The target was small ribosomal subunit protein bS6.

Target sequence: MQQYETLFVLHPEVPEAHVREIIERAKKLLEGMGAQVGQVHEWGLRDLAYPIQKLRRGNYVVIEYAATGEAVRELERTLRIADEVLRYISVRAAEVTRKVRPSRRKPVRPAAVADAPATVE

Starting binder sequence: GNIYFSLKNFNEEMADALIKALQEAGFEIESVTAKFIPDPPAVMVRITFADGSSIPFGEFIDKDDIKDMDGEKFIKKVVKEVEELYNQ

The two are predicted to dock like this:
Amino acid sequence: MQQYETLFVLHPEVPEAHVREIIERAKKLLEGMGAQVGQVHEWGLRDLAYPIQKLRRGNYVVIEYAATGEAVRELERTLRIADEVLRYISVRAAEVTRKVRPSRRKPVRPAAVADAPATVE
Amino acid sequence: GNIYFSLKNFNEEMADALIKALQEAGFEIESVTAKFIPDPPAVMVRITFADGSSIPFGEFIDKDDIKDMDGEKFIKKVVKEVEELYNQ
């Protein structure tokens, strides 16, 4: 079991109700193969940063899930044959590429002043 | 201006650019994960905010645009989407 993210982009003319049906089928397929479905991000109809087949918009969905590689391959198989799906990609959850240095270096306390000792309750 | 990433250091350059752009838009960022996928060409990112919440974004890139990839469009799109989510 490993953590995955699958992005798929649906044709802009696919109705929202049909988008949700596609999402539910994907979730049920994964769960039926023993996967644990996490968050589902329905971004909705959005401008494409780069056109697909001359389309300027698409319906974006990201599914987070823990699964075997077999379950990922089966999900991708169903996305590949679906006429509504313009593109799809699955990635294993990756290590952090950049961490931002914490902006706070000392605890926040209600009565604290820069030169005052911390008050223990 | 245009932001172009080297394929060799794409992930690090994308993460740095996203952090900068999101911080300039007023967001407190804990970390970014960025991954370029060469075939089919795509980018997947995950932004973790200071409150621990985490949001993924991704985009497909036309193979004709790879050598001239303008990362600014993707970064602007991510900032716009984060603003819509946070400020709704």

All structures and outcomes here were predicted rather than measured, and real binding may differ.

The first candidate changed Glu12 to Asp in the binder's first helix, where the glutamate lay against target Arg98. Predicted affinity was essentially unaltered, so the starting design remained the parent sequence. The shorter aspartate kept the contact and added a salt bridge to that arginine, perhaps one too exposed to water to be worth much.

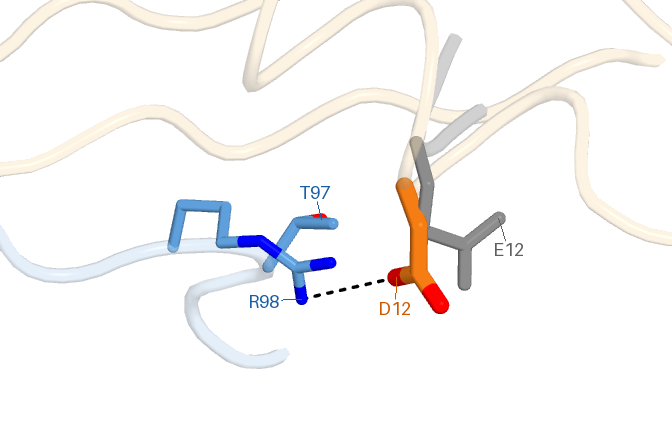
Binder Glu12 to Asp beside target Thr97 and Arg98, with the old side chain gray, the new one orange and target residues blue. The close-ups each come from a single predicted structure, whose polar contacts are dashed; the description keeps to bonds found in a majority of the models.

The next candidate combined Glu12 to Gln with Gln23 to Ser, farther along the same helix. Glu12 had rested on target Arg98, while Gln23 only grazed target Val100. The computed verdict was that the pair was inconsequential, and it was not kept. Gln12 still met the arginine and Ser23 made no lasting contact, suggesting that neither the negative charge nor the glancing touch mattered much.

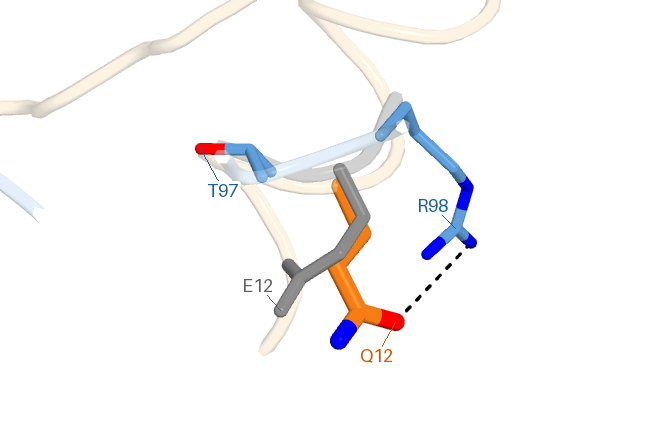
Binder Glu12 to Gln, shown with target Thr97 and Arg98.

Changing Glu12 to Gly removed altogether the side chain that leaned on target Arg98. The bottom line was that predicted binding was about the same, and the parent sequence stood. Glycine only brushed target Thr97 and Arg98, and elsewhere binder Glu84 lost its salt bridge to target Arg46. The side chain at position 12 apparently contributed little.

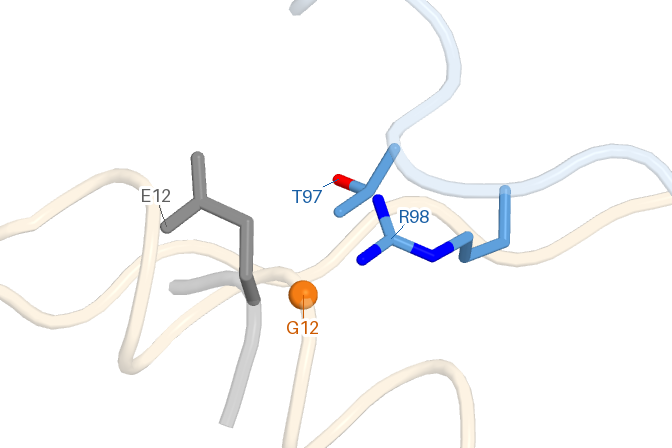
Binder Glu12 to Gly, near target Thr97 and Arg98.

In the binder's first strand, Glu30 to Tyr came with Thr33 to Ile. Glu30 had shared a backbone hydrogen bond with target Val100, and Thr33 touched target Ala94. Predicted affinity stayed about level, and neither substitution was retained. Tyr30 preserved the bond, which needs no particular side chain. Ile33 reached target Val96 as well as Ala94, but the extra hydrophobic contact seemed to add little.

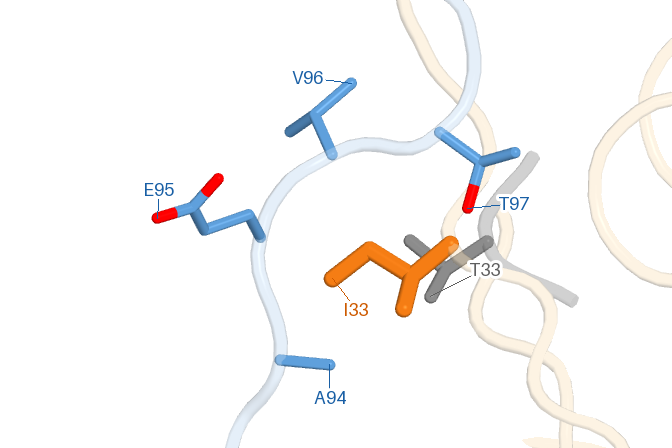
Binder Thr33 to Ile alongside target Ala94, Glu95, Val96 and Thr97.

Ile29 to Arg and Ile61 to Lys altered two binder loop residues that sat against target Val100 and Tyr50, respectively. With both introduced, expected binding was far looser, and the parent sequence was kept. The binder could no longer be placed reliably on the target, so there were no new contacts to read. Putting charges in place of hydrophobic side chains may have disturbed the interface or the binder's own fold, and either substitution could have been responsible.

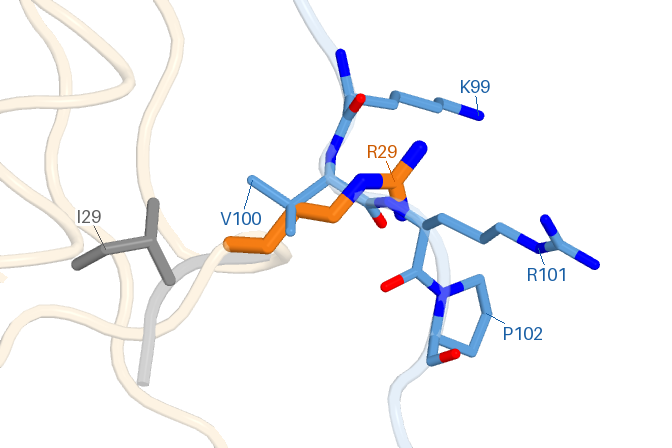
Binder Ile29 to Arg, laid onto the parent's pose, with target Lys99, Val100, Arg101 and Pro102.

Ser6 to Asp changed a residue in the binder's first helix that had no persistent contact with the target. Predicted affinity improved, and this candidate became the parent sequence. Asp6 also stayed clear of the target, and binder Ile61 eased away from target Tyr50, so the contacts did not explain the gain. An effect on the binder's own helix was one possibility.

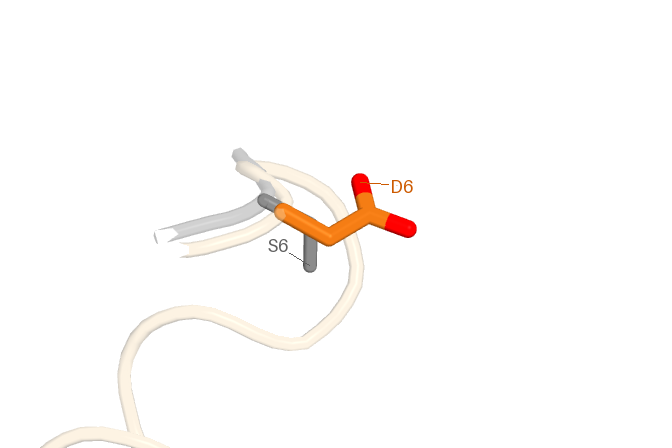
Binder Ser6 to Asp, with no target residue near enough to be drawn.

On that background, Ile61 to Val was paired with Gly71 to Asp in the binder's second helix. Ile61 now only skimmed target Tyr50, and Gly71 had no steady partner on the target. The pair was predicted to be detrimental and was dropped. Val61 actually settled against the tyrosine, and Asp71 just reached it. The cost may have come from putting a charged side chain where glycine had none, though the two effects were not separated.

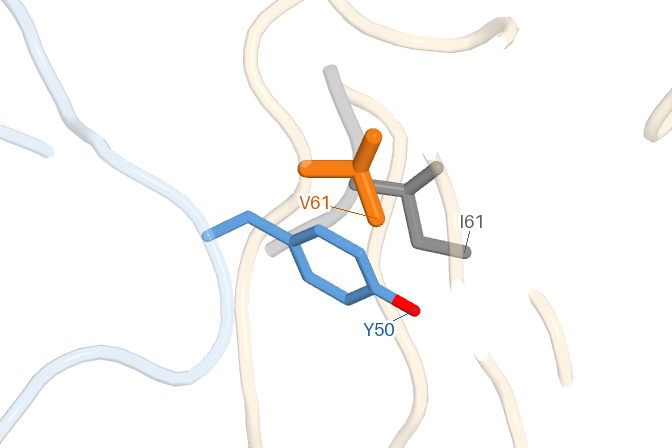
Binder Ile61 to Val next to target Tyr50.

The next candidate made Val32 to Ala in the first strand and Met44 to Ile in the second. Val32 had formed backbone hydrogen bonds with target Thr97 and Arg98, while Met44 lay across target Leu7 and Val91. The upshot was much poorer predicted binding, and both were discarded.

Ala32 kept the backbone bonds, but Ile44 reached only target Val91, and contacts around target Tyr50 and Tyr60 were rearranged. A short, branched isoleucine probably could not span this hydrophobic patch as methionine did, although the smaller alanine might also have loosened the binder's core.

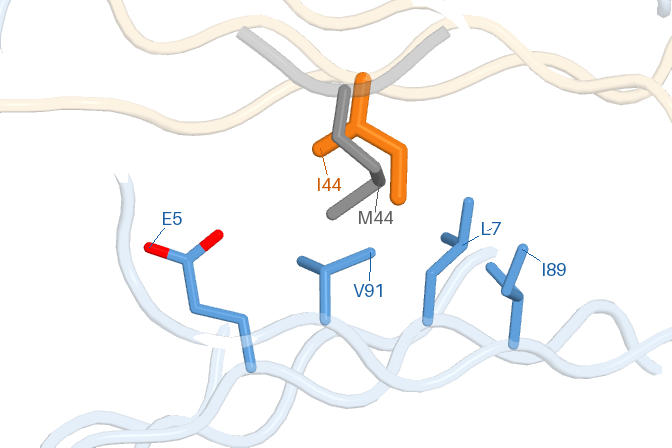
Binder Met44 to Ile facing target Glu5, Leu7, Ile89 and Val91.

Asp16 to Asn and Arg46 to Ala neutralized two binder charges. Asp16, in the first helix, had formed a salt bridge with target Arg98, and the binder's Arg46, in the second strand, had paired with target Glu5 and Glu64. Predicted affinity went down sharply, leaving the parent sequence in place.

Ala46 lost touch with the target, and Asn16 only grazed target Val100. The pose shifted, moving the first helix off target Arg98 toward Val100 and Pro102. The charge pairs probably helped hold the binder in register, though their separate shares were unknown.

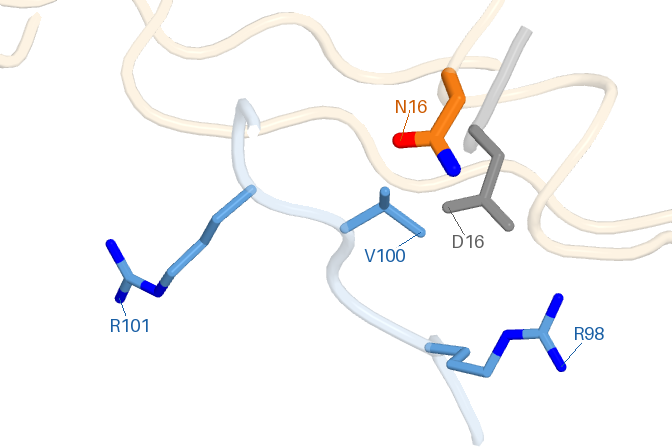
Binder Asp16 to Asn with target Arg98, Val100 and Arg101.

Lys77 to Phe replaced a second-helix residue that hydrogen-bonded to the backbone of target Asp47. With phenylalanine there, modelled binding was looser, and the lysine stayed. The ring found target Trp43, but it could not donate a hydrogen bond, and the aromatic contact apparently did not repay that loss.

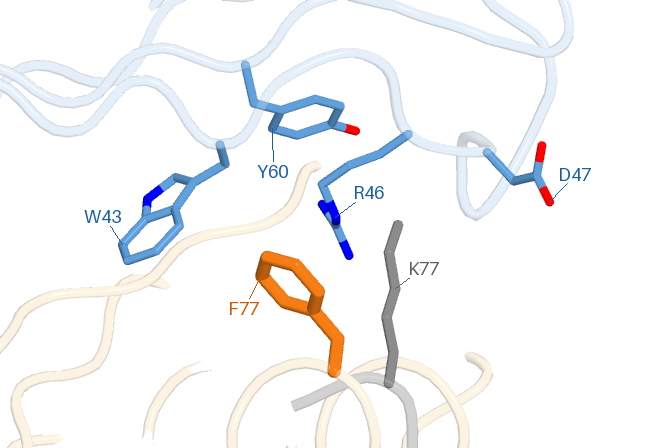
Binder Lys77 to Phe among target Trp43, Arg46, Asp47 and Tyr60.

Farther along that helix, Glu81 to Ala came with Val82 to Ile. Glu81 had lain against target Arg46 in a salt bridge, whereas Val82 had no regular target contact. Computed affinity improved, and both substitutions entered the parent sequence.

Ala81 sat against target Trp43, and Ile82 remained off the interface. Binder Pro56 gained a backbone hydrogen bond to that tryptophan, and binder Phe57 and Lys77 closed onto target Arg46. The smaller alanine may have let the surfaces approach, though Ile82 could have helped from within the binder.

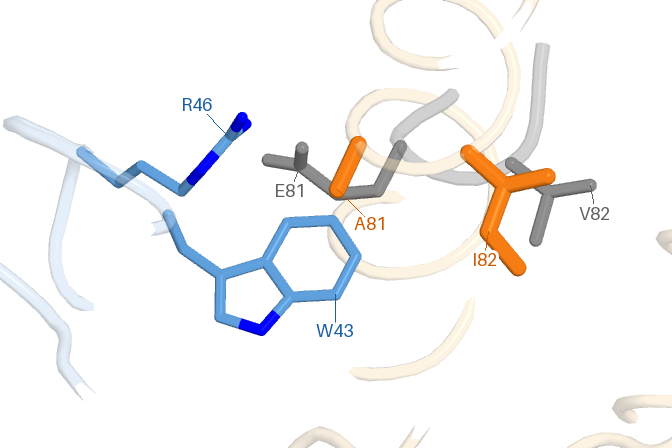
Binder Glu81 to Ala and Val82 to Ile, with target Trp43 and Arg46.

Phe60 to Tyr added a hydroxyl to a ring in the binder's third strand that nestled among target Leu7, Val9, Arg87, Tyr88 and Ile89. The predicted verdict was strongly detrimental, and phenylalanine was retained. The new tyrosine hydrogen-bonded to the backbone of target Tyr88 and touched target Tyr50, but no longer packed against Leu7 or Tyr88. Accommodating the hydroxyl probably pulled the ring out of its hydrophobic seat, costing more than the bond returned.

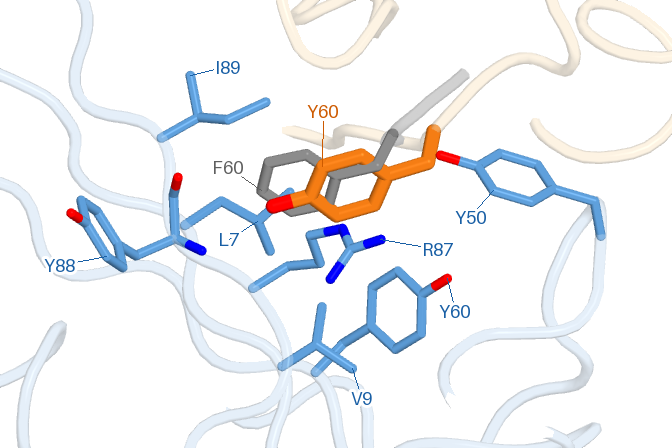
Binder Phe60 to Tyr amid target Leu7, Val9, Tyr50, Tyr60, Arg87, Tyr88 and Ile89.

Phe57 to Pro, also in the third strand, was combined with Ala81 to Val. Both original residues touched target Trp43, and Phe57 also met target Arg46. The net result was far poorer expected binding, and the candidate was set aside. No trustworthy arrangement of the complex emerged. Proline was the likelier cause, since it removes both an aromatic ring and a backbone hydrogen-bond donor from a strand, but it was not tested alone.

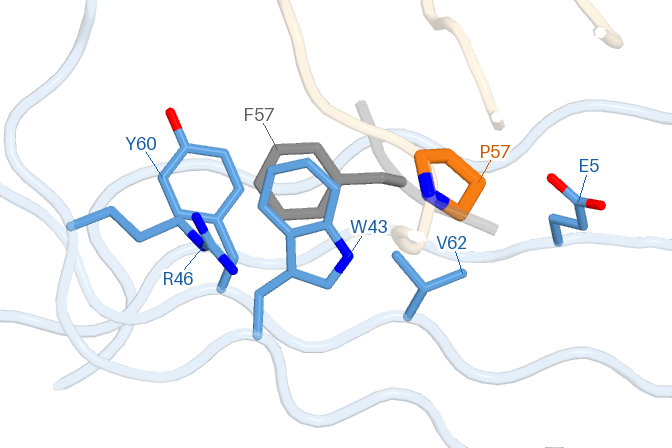
Binder Phe57 to Pro with target Glu5, Trp43, Arg46, Tyr60 and Val62.

Met44 to Leu changed only the binder side chain that spanned target Leu7 and Val91. Predicted affinity went down, so methionine stayed. Like isoleucine earlier, leucine held on to target Val91 and lost Leu7. Hydrophobicity alone seemed insufficient here, and the reach of a flexible, unbranched chain probably mattered.

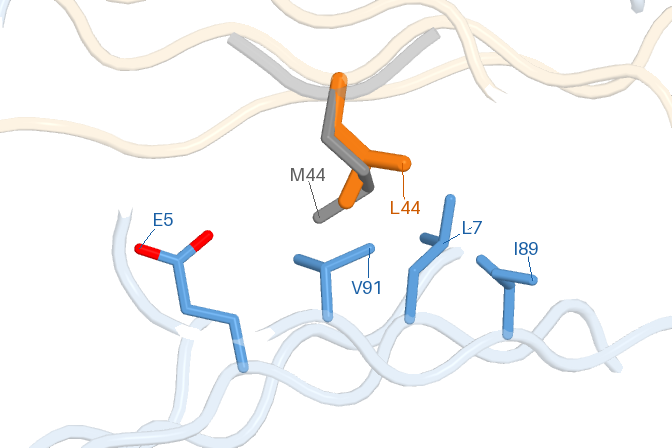
Binder Met44 to Leu opposite target Glu5, Leu7, Ile89 and Val91.

Glu12 to Gln and Glu84 to Gln replaced an acid in each binder helix. Glu12 had rested on target Arg98, and Glu84 had formed a salt bridge with target Arg46. With both amides introduced, modelled binding held roughly steady, and the parent sequence was unchanged. Gln12 kept its contact and Gln84 hydrogen-bonded to target Arg46, although binder Lys77 slipped off that arginine. A neutral polar partner appeared to be adequate there.

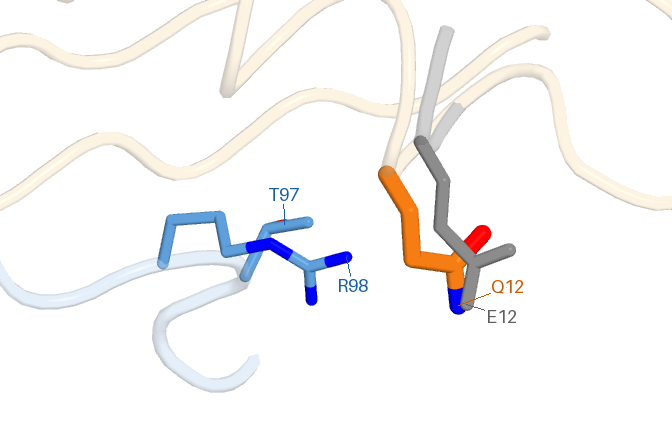
Binder Glu12 to Gln beside target Thr97 and Arg98.

Ile61 to Val was then paired with Asp68 to Asn, both in a binder loop. In this parent, Ile61 lay against target Tyr50 and Asp68 had no sustained target contact. Predicted affinity improved, and the pair was carried forward. Val61 only brushed the tyrosine and Asn68 stayed off the interface, so the contacts offered no explanation. Since Val61 had also appeared in a weaker candidate, its companion substitution or the changed background may have made the difference.

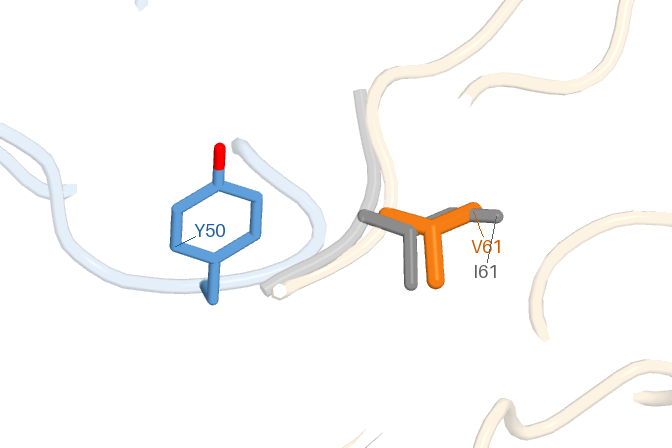
Binder Ile61 to Val, shown with target Tyr50.

Glu12 to Leu and Asp16 to Glu changed two first-helix residues that touched target Arg98, the aspartate also forming a salt bridge. The computed effect was inconsequential, and neither was adopted. Both new side chains still met the arginine, but the bridge disappeared, as did its contact with binder Ala15. That bridge therefore looked dispensable, which pointed to binder Arg46 as the more important loss when it was removed along with Asp16.

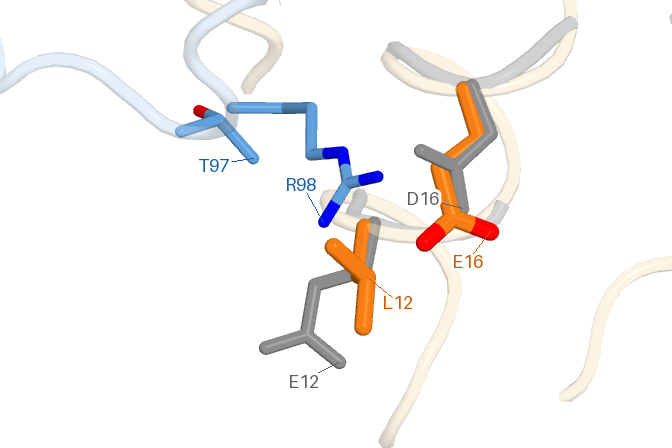
Binder Glu12 to Leu and Asp16 to Glu, near target Thr97 and Arg98.

Ala81 to Val and Leu85 to Glu altered two second-helix residues resting on target Trp43. On balance, predicted binding was little affected, and the parent sequence stood. Both still touched the tryptophan, and Val81 also reached target Arg46. Binder Phe57 gained contact with target Tyr60 while binder Ile55 lost target His41, changes that may have offset each other. The tolerance of valine here strengthened the earlier case against Pro57.

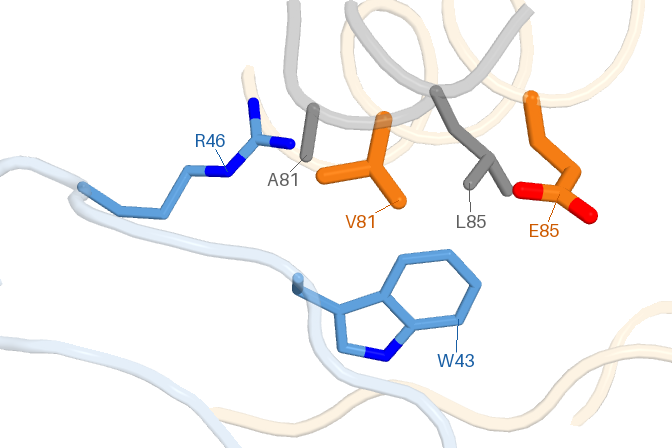
Binder Ala81 to Val and Leu85 to Glu, beside target Trp43 and Arg46.

Met44 to Ile was combined with Glu59 to Leu in the third strand. Met44 had covered target Leu7 and Val91, while Glu59 lay against target Ala49 and Tyr60 and hydrogen-bonded to the latter. Predicted affinity fell steeply, and the candidate was not kept. Its position on the target was too uncertain to assign contacts. Isoleucine's shorter reach and leucine's lack of a hydrogen-bonding side chain could each have contributed.

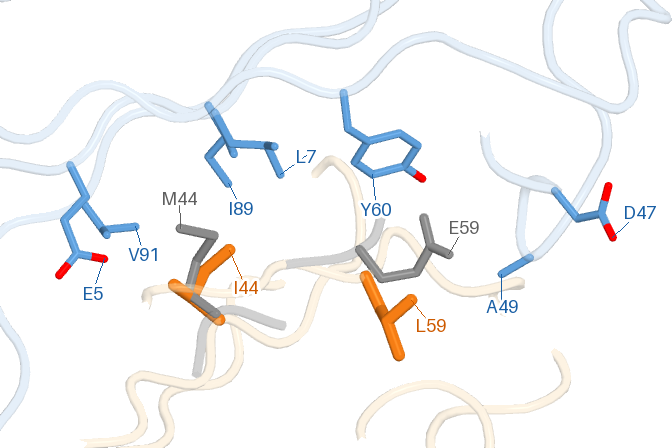
Binder Met44 to Ile and Glu59 to Leu, with target Glu5, Leu7, Asp47, Ala49, Tyr60, Ile89 and Val91.

The best design overall carried Ser6 to Asp, Ile61 to Val, Asp68 to Asn, Glu81 to Ala and Val82 to Ile. It was predicted to bind far better than the starting design, with a confidently modelled interface.

Final binder sequence: GNIYFDLKNFNEEMADALIKALQEAGFEIESVTAKFIPDPPAVMVRITFADGSSIPFGEFVDKDDIKNMDGEKFIKKVVKAIEELYNQ

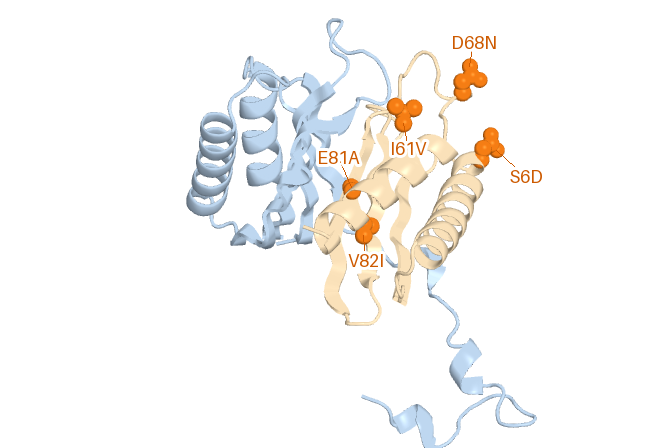
The final complex, with the target pale blue, the binder pale orange and side chains that differ from the start as orange spheres.

The predictions favored a binder that fitted the hydrophobic face of the target's sheet, around Leu7, Val9, Ile89 and Val91, with precisely shaped side chains. The clearest preferences in the binder were phenylalanine over tyrosine at 60, methionine over branched residues at 44, and a hydrogen-bonding lysine over phenylalanine at 77. Paired substitutions argued less directly for keeping binder Arg46 opposite target Glu5 and Glu64, aromatic Phe57 on target Trp43, polar Glu59 at target Tyr60, and hydrophobic residues at 29, 32 and 61.

The binder's first strand held target Thr97, Arg98 and Val100 through backbone hydrogen bonds, and a small nonpolar residue at binder position 81 appeared to suit target Trp43. Binder positions 12, 30, 33, 84 and 85 tolerated the changes tried, while Asp6, Asn68 and Ile82 accompanied predicted gains without steadily touching the target. The predictions discouraged proline in the third strand, positive charges replacing both loop isoleucines, and any new hydrogen bond bought at the expense of the central hydrophobic fit.